# Refining a helical minibinder against ferredoxin

The target was ferredoxin: MPQITAQGKTFTCDRGENLRDVLLKNKVDLYNEAASFINCYGLGTCGTCTVEIEGEVSAPSWQEKARLSLPPHHPNTTRRLACQVQVLGDVTVKKYEGFWGHEEKVKWT

The starting design was a minibinder of 63 residues: SEEEREMIEMLLILVEIEIEMIERILKRNYPRMKEKTRRELEETLREYKRVKKKLEKEYEEQQ

Predicted complex (target, then binder):
């Protein structure tokens, strides 16, 4: 079973599970500030579930790439939308500061 | 090209959805919103409106 490390927590999930769902199920602070109250709830449109991932995950779709190309994300970002990620193996997740998680200062690892 | 037109359409949809979300957040007057966050939302909203205008022009040119 894939092992996820996020915000000082370690837990497992089934292969192919949605990263957003697994993180929220395990009480990880995925959303920053007001985005925790209002977001797109996993549709991949708002960009507020942005995280950095190391490990085995699904490749980004064209739609995810399009959203990540829009402000305030950096055009060449290697970050992902957690709601658009399937966990395929062990992963480590990092969250950055900013309403979208788009800034360069780490919020948690 | 057909691919370019489809990309512009998808981007317009994403931009319009984001504009609506940001406007709703700003209108709701969340009492615990940090001043930095409000300014960031306002700045990003302005940027999205500029991007929308540019994309609409490009879309018309791709008829």
């Amino acid at each position: 079973m894939p092992q996820i490390t996020a915000q000082g927590k370690t837990f497992t999930c089934d292969r192919g599970e949605n990263l957003r769902d697994v993180l929220l199920k395990n009480k990880v602070d995925l959303y920053n500030e007001a985005a925790s109250f209002i977001n797109c709830y996993g549709l991949g449109t708002c960009g507020t579930c942005t995280v950095e991932i190391e490990g085995e995950v699904s490749a980004p779709s064209w739609q995810e790439k399009a959203r990540l190309s829009l402000p305030p994300h950096h055009p060449n970002t290697t970050r992902r939308l957690a709601c658009q990620v399937q966990v395929l193996g062990d992963v480590t997740v990092k969250k950055y500061e900013g309403f979208w998680g788009h800034e360069e200062k780490v919020k948690w690892t | 090209s057909e691919e370019e037109r489809e990309m512009i359409e998808m981007l317009l949809i994403l931009v319009e959805i984001e504009i609506e979300m940001i406007e709703r957040i700003l209108k709701r007057n969340y009492p615990r919103m940090k001043e930095k966050t409000r300014r960031e939302l306002e700045e990003t909203l302005r940027e999205y409106k500029r991007v929308k205008k540019k994309l609409e022009k490009e879309y018309e040119e791709q008829q």

The site on ferredoxin combined a helical stretch, carrying W62, Q63, A66 and R67, with loops that presented E33, I38, T45, C46, L70, P71, F99, W100 and E103. The binder's first helix ran from target W62 past T45 toward I38, while its second helix lay against target E33, F99, W100 and P71.

All structures and outcomes described here were computed, and none was measured in an experiment. Each mutant was made from the best design so far and compared with it.

## 1. E47K

Replacing the binder's E47 with lysine was predicted to impair binding. The glutamate, in the second helix, had rested against target P71. The mutant could not be placed reliably on the target, so the structural effect of reversing the charge remained unknown. The starting design was kept.

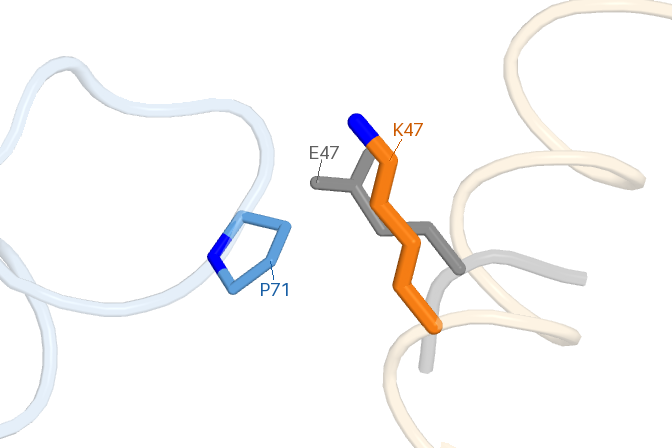
The E47K replacement near target P71, with the old side chain in gray, the new one in orange and the target residue in blue. Here and below, any dashes link polar atoms that lie close in one sampled model; the text counts only contacts that most of the models share.

## 2. I22H and K36L

The double mutant I22H/K36L was far inferior by the score and was discarded. I22, in the first helix, had packed against target W100, and K36, in the second, had formed a salt bridge with target E103. No dependable complex emerged. Histidine is more polar than isoleucine and leucine cannot form an ion pair, so either replacement could have been costly.

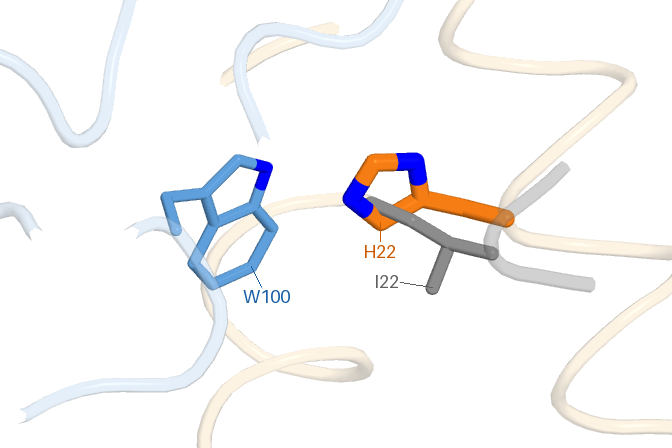
The I22H replacement beside target W100.

## 3. M10F and M21I

Together, M10F and M21I were predicted to impair binding, and neither was kept. Both methionines lay in the first helix, M10 against target W62 and Q63, and M21 against target C46. The mutant's placement was uncertain. A rigid ring or a branched chain may have fitted less readily than flexible methionine, but the two effects could not be separated.

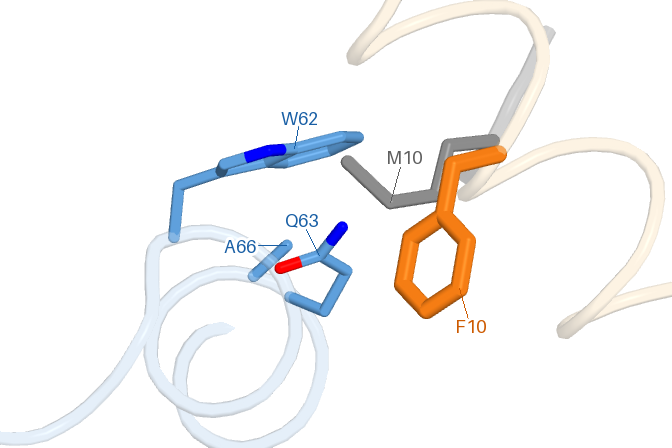
The M10F replacement with target W62, Q63 and A66.

## 4. E47M

The E47M mutant was inferior to the starting design by the score. A nonpolar chain might have seemed a natural partner for target P71, which the glutamate had touched, yet no convincing binding geometry was found. Hydrophobicity alone apparently did not satisfy this position, and E47 stayed.

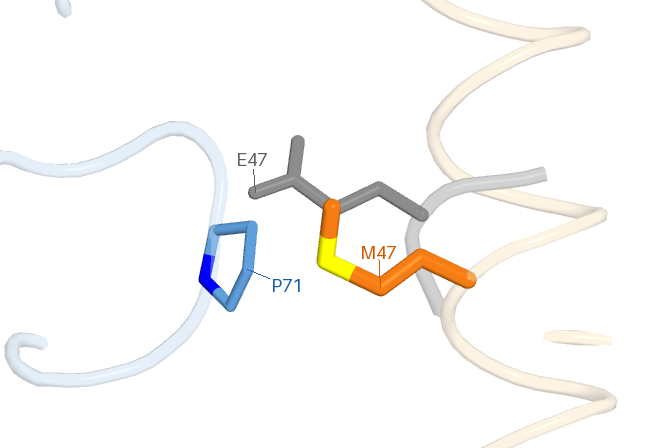
The E47M replacement next to target P71.

## 5. L41F

L41F was predicted to impair binding severely and was rejected. From the second helix, the leucine had packed against the aromatic side chains of target F99 and W100. Phenylalanine is also hydrophobic, but larger and flatter. It may have crowded this patch, although the modelled complex was too uncertain to show a clash.

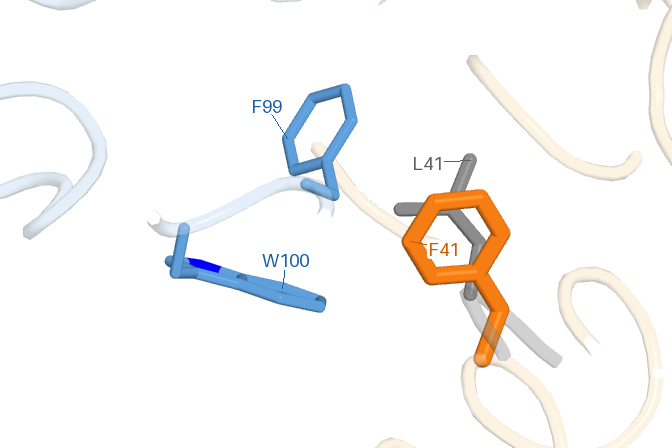
The L41F replacement with target F99 and W100.

## 6. L11S and T37N

Combining L11S with T37N gave a mutant far inferior by the score, so the starting design stood. L11, in the first helix, had covered target A66 and L70, while T37, in the second, had hydrogen-bonded to target E33. The mutant had no well-defined position on the target. Serine probably offered too little packing surface, but asparagine could also have contributed to the loss.

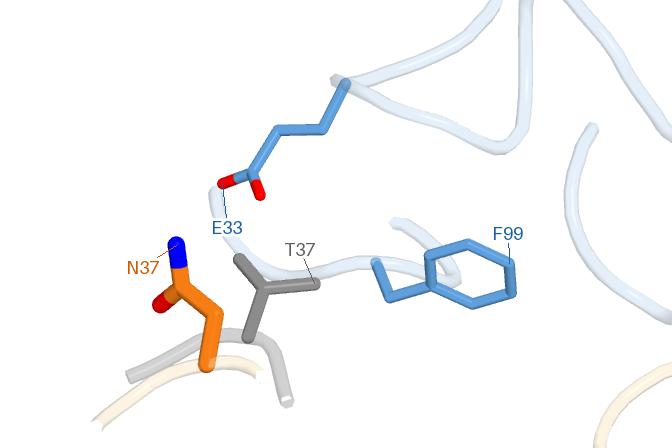
The T37N replacement, overlaid on the earlier design's pose, with target E33 and F99.

## 7. L14V

L14V left predicted binding essentially unchanged and was not adopted. This first-helix leucine had reached target T45, A66, R67 and L70, whereas the shorter valine reached only T45. Binder V15 also lost target L70, and binder E18 and I22 lost target W100. In possible compensation, E18 gained a hydrogen bond to the backbone of target C46, and binder M21 met target F99.

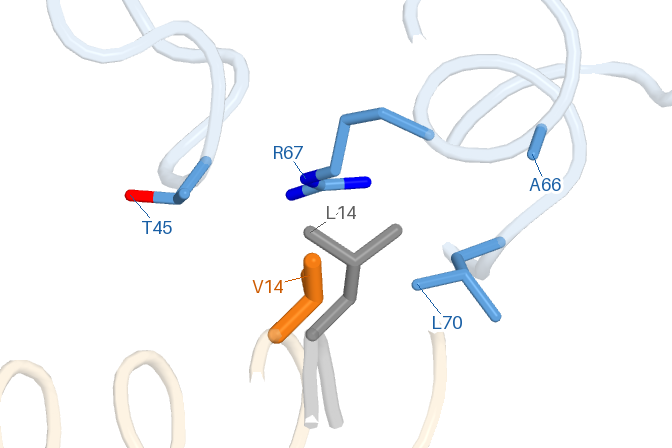
The L14V replacement among target T45, A66, R67 and L70.

## 8. E47D

The replacement E47D was predicted to impair binding. Aspartate preserved the charge of the glutamate that had touched target P71, but was one methylene shorter, and the mutant yielded no trustworthy arrangement. Taken with lysine and methionine, this suggested that both length and negative charge mattered. E47 was again retained.

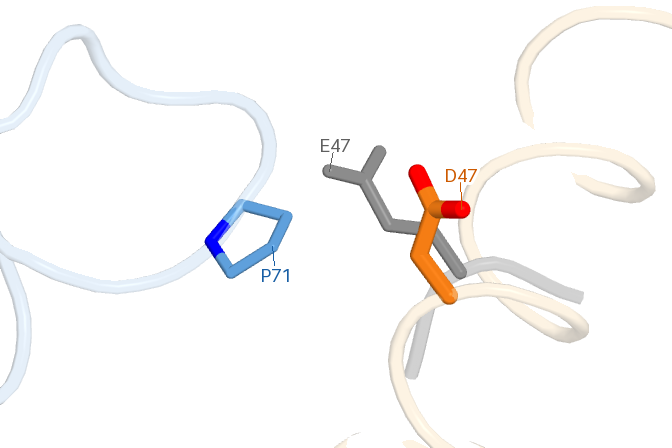
The E47D replacement beside target P71.

## 9. E40K

By the score, E40K was inferior, and it was dropped. E40, in the second helix, had packed against target W100 and hydrogen-bonded to target H102, while lying near the like charge of target E103. Lysine might have relieved that repulsion, so simple charge matching did not explain the result. Its own contacts could not be established.

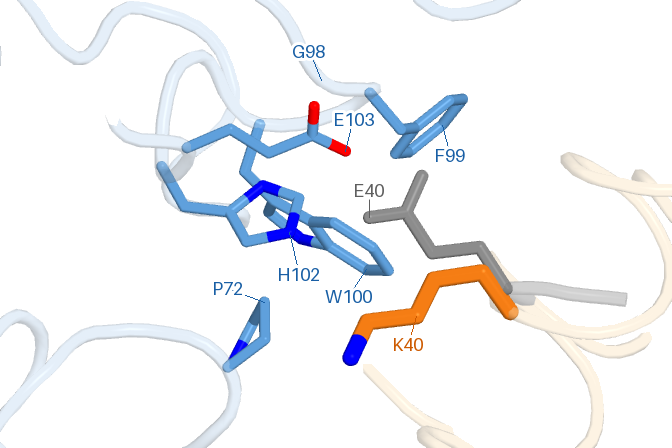
The E40K replacement with target residues including F99, W100, H102 and E103.

## 10. E18N

E18N was predicted to improve binding, and this mutant became the best design so far. In the first helix, E18 had touched target C46, formed a salt bridge with target R67 and hydrogen-bonded to target W100. Asparagine instead made a hydrogen bond to the backbone of target T45, and binder E40 gained packing against target H102.

Burying a carboxylate carries a large cost in lost hydration, which a salt bridge does not always repay. A smaller, neutral amide may have supplied hydrogen bonding at a lower price.

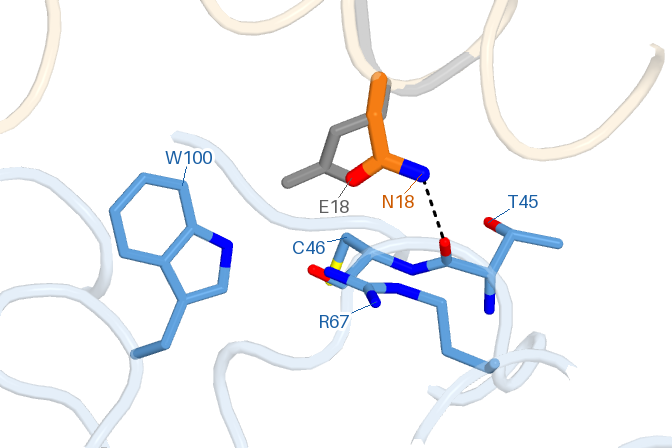
The E18N replacement among target T45, C46, R67 and W100.

## 11. T37D

Added to the E18N design, T37D made no appreciable difference to the score. Aspartate still touched target E33, but exchanged threonine's hydrogen bond for a meeting of like charges. Binder E40 also came near E33 and lost its packing against target W100. These apparently unfavorable contacts did not explain the even outcome. T37 was kept.

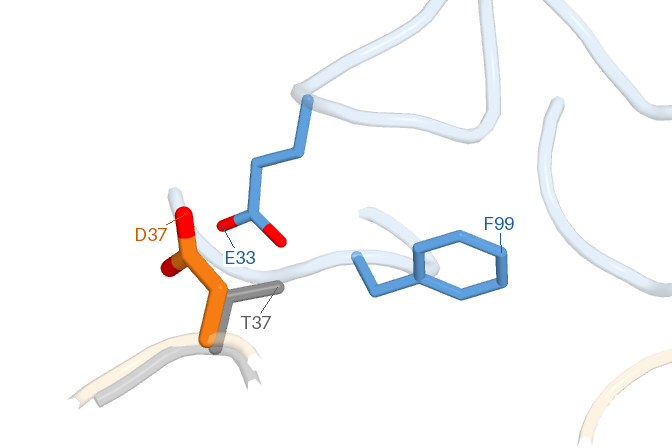
The T37D replacement with target E33 and F99.

## 12. L11K

The L11K mutant was superior by the score, and the replacement was carried forward with E18N. Leucine had contacted target A66 and L70. Lysine retained L70, while binder M7 picked up A66. The methylene groups of lysine plausibly provided enough nonpolar surface for packing, leaving its charged tip to interact with water.

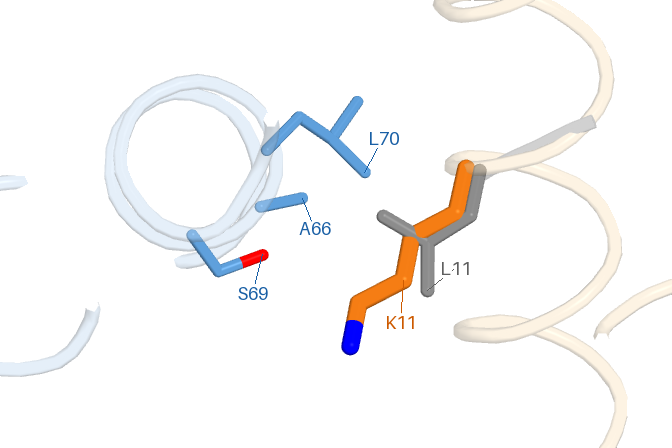
The L11K replacement near target A66, S69 and L70.

## 13. E40D and Y48F

The pair E40D and Y48F was predicted to improve binding, and both joined the best design so far. E40 had packed against target W100 and H102 and hydrogen-bonded to H102 and the F99 backbone. The shorter aspartate kept only its proximity to target E103. Further along the second helix, Y48 had hydrogen-bonded to target R67 and the P71 backbone. Phenylalanine gave up those bonds, stayed against P71 and added target L70.

A purely nonpolar ring may have suited that leucine and proline surface, but neither replacement was tested alone.

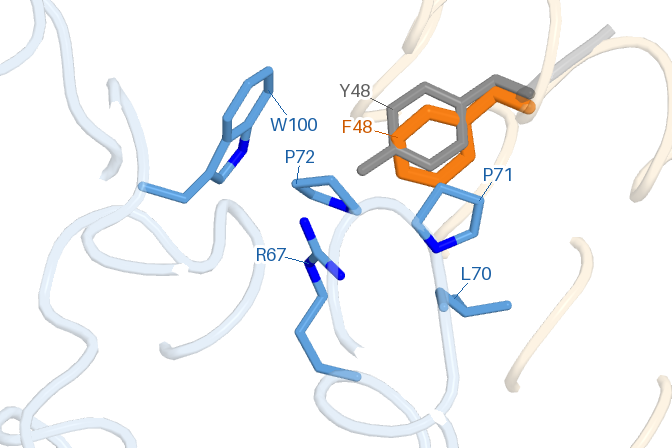
The Y48F replacement with target R67, L70, P71, P72 and W100.

## 14. E6M

With E6M, predicted binding stayed about the same. Neither glutamate nor methionine made a lasting contact with the target from this position early in the first helix. The added nonpolar surface presumably found no partner, and the replacement was not kept.

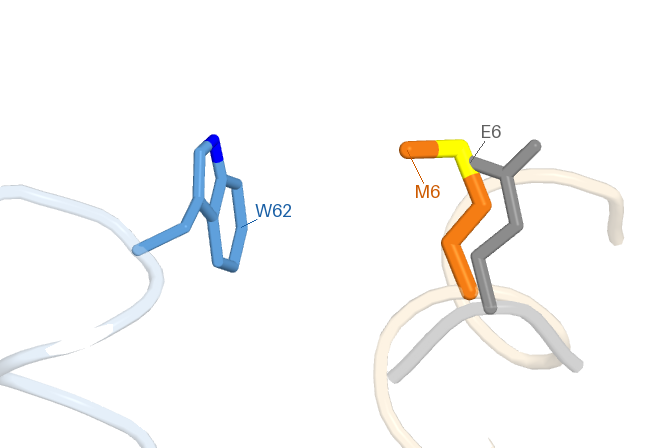
The E6M replacement with target W62.

## 15. K11N

K11N was inferior by the score, so lysine remained. Whereas K11 had lain against target L70, asparagine only grazed target A66 and L70. Considered alongside leucine and the earlier serine-containing mutant, this suggested that position 11 needed enough hydrocarbon length to reach L70.

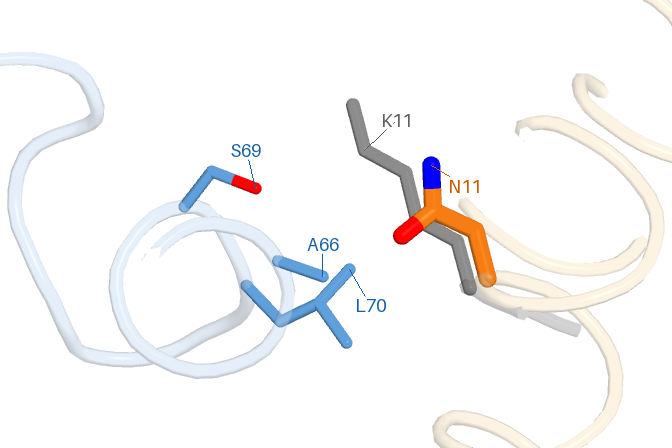
The K11N replacement near target A66, S69 and L70.

## 16. E23K

The charge reversal E23K was neutral by the score and was set aside. Neither side chain engaged the target consistently from this first-helix position, which probably explained its indifference to charge.

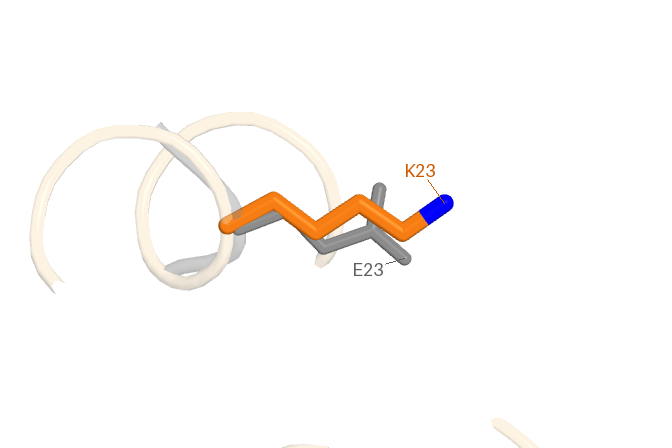
The E23K replacement, with no target residue near enough to be drawn.

## 17. R24V

R24V was predicted neither to improve nor to impair binding noticeably. Like its neighbor in the first helix, position 24 had no persistent target contact before or after replacement. A considerable change in size and charge thus seemed to pass unnoticed at the interface, and R24 stayed.

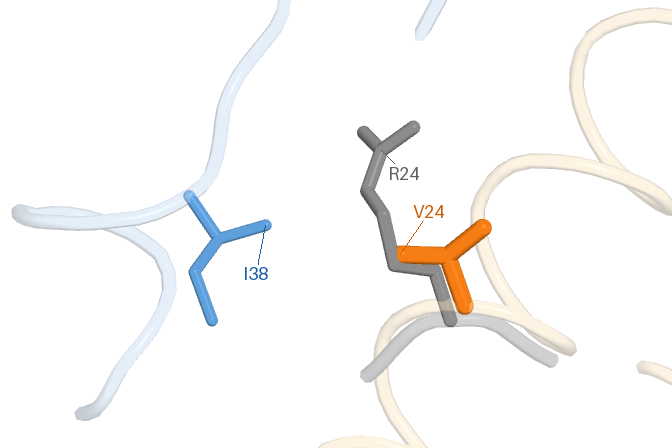
The R24V replacement with target I38.

## 18. M10L and D40E

The mutant carrying M10L and D40E was about level with the best design so far by the score and did not displace it. M10 had touched target Q63, whereas leucine touched target A66. The restored E40 regained its packing against target W100 and H102 and its hydrogen bonds to H102 and the F99 backbone. Either those contacts were worth little or M10L offset them.

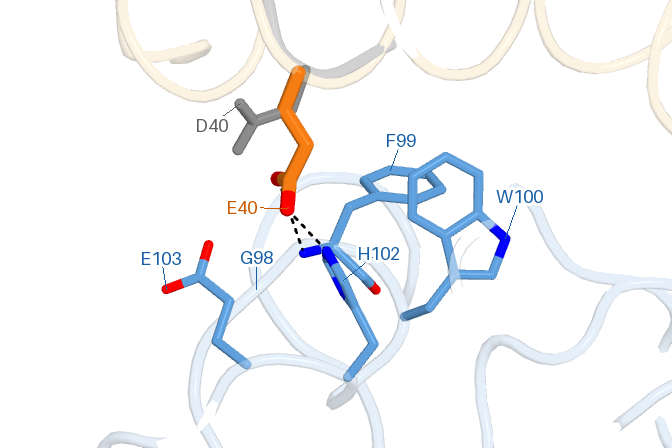
The D40E replacement with target G98, F99, W100, H102 and E103.

## The final design

The best design overall carried L11K, E18N, E40D and Y48F: SEEEREMIEMKLILVEINIEMIERILKRNYPRMKEKTRRDLEETLREFKRVKKKLEKEYEEQQ

It was far superior to the starting design by the score, and its interface was predicted with confidence. In this complex, binder N18 hydrogen-bonded to target R67 as well as to the T45 backbone.

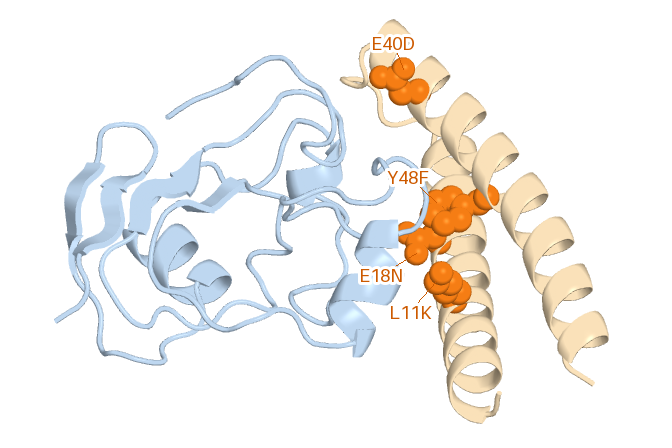
The whole final complex, with the target in pale blue, the binder in pale orange and the side chains that differ from the start as orange spheres.

## What this target wants from a binder

The predictions favored a largely nonpolar face spanning both binder helices. On the first, M7 and M10 covered the region of target W62 and Q63, L14 through M21 lay across target L70, T45 and C46, and I22 and I25 met target W100 and F99. On the second, L41 packed against the same aromatic pair, while T44, F48 and V51 gathered around target P71.

Among the binder's polar positions, the predictions favored a small neutral amide at 18, a long chain such as lysine at 11 and glutamate at 47. Phenylalanine at 48 and aspartate at 40 were favored as a pair. Positions 14 and 37 tolerated valine and aspartate, respectively, and the replacements at 6, 23 and 24 offered no gain.

The binder changes to avoid, by these predictions, were phenylalanine at 41, lysine at 40, a short polar chain at 11, and lysine, methionine or aspartate at 47. I22H with K36L, and M10F with M21I, were disfavored in combination. Overall, the predictions favored well-fitted packing and neutral hydrogen bonding near target T45 over simply accumulating polar contacts.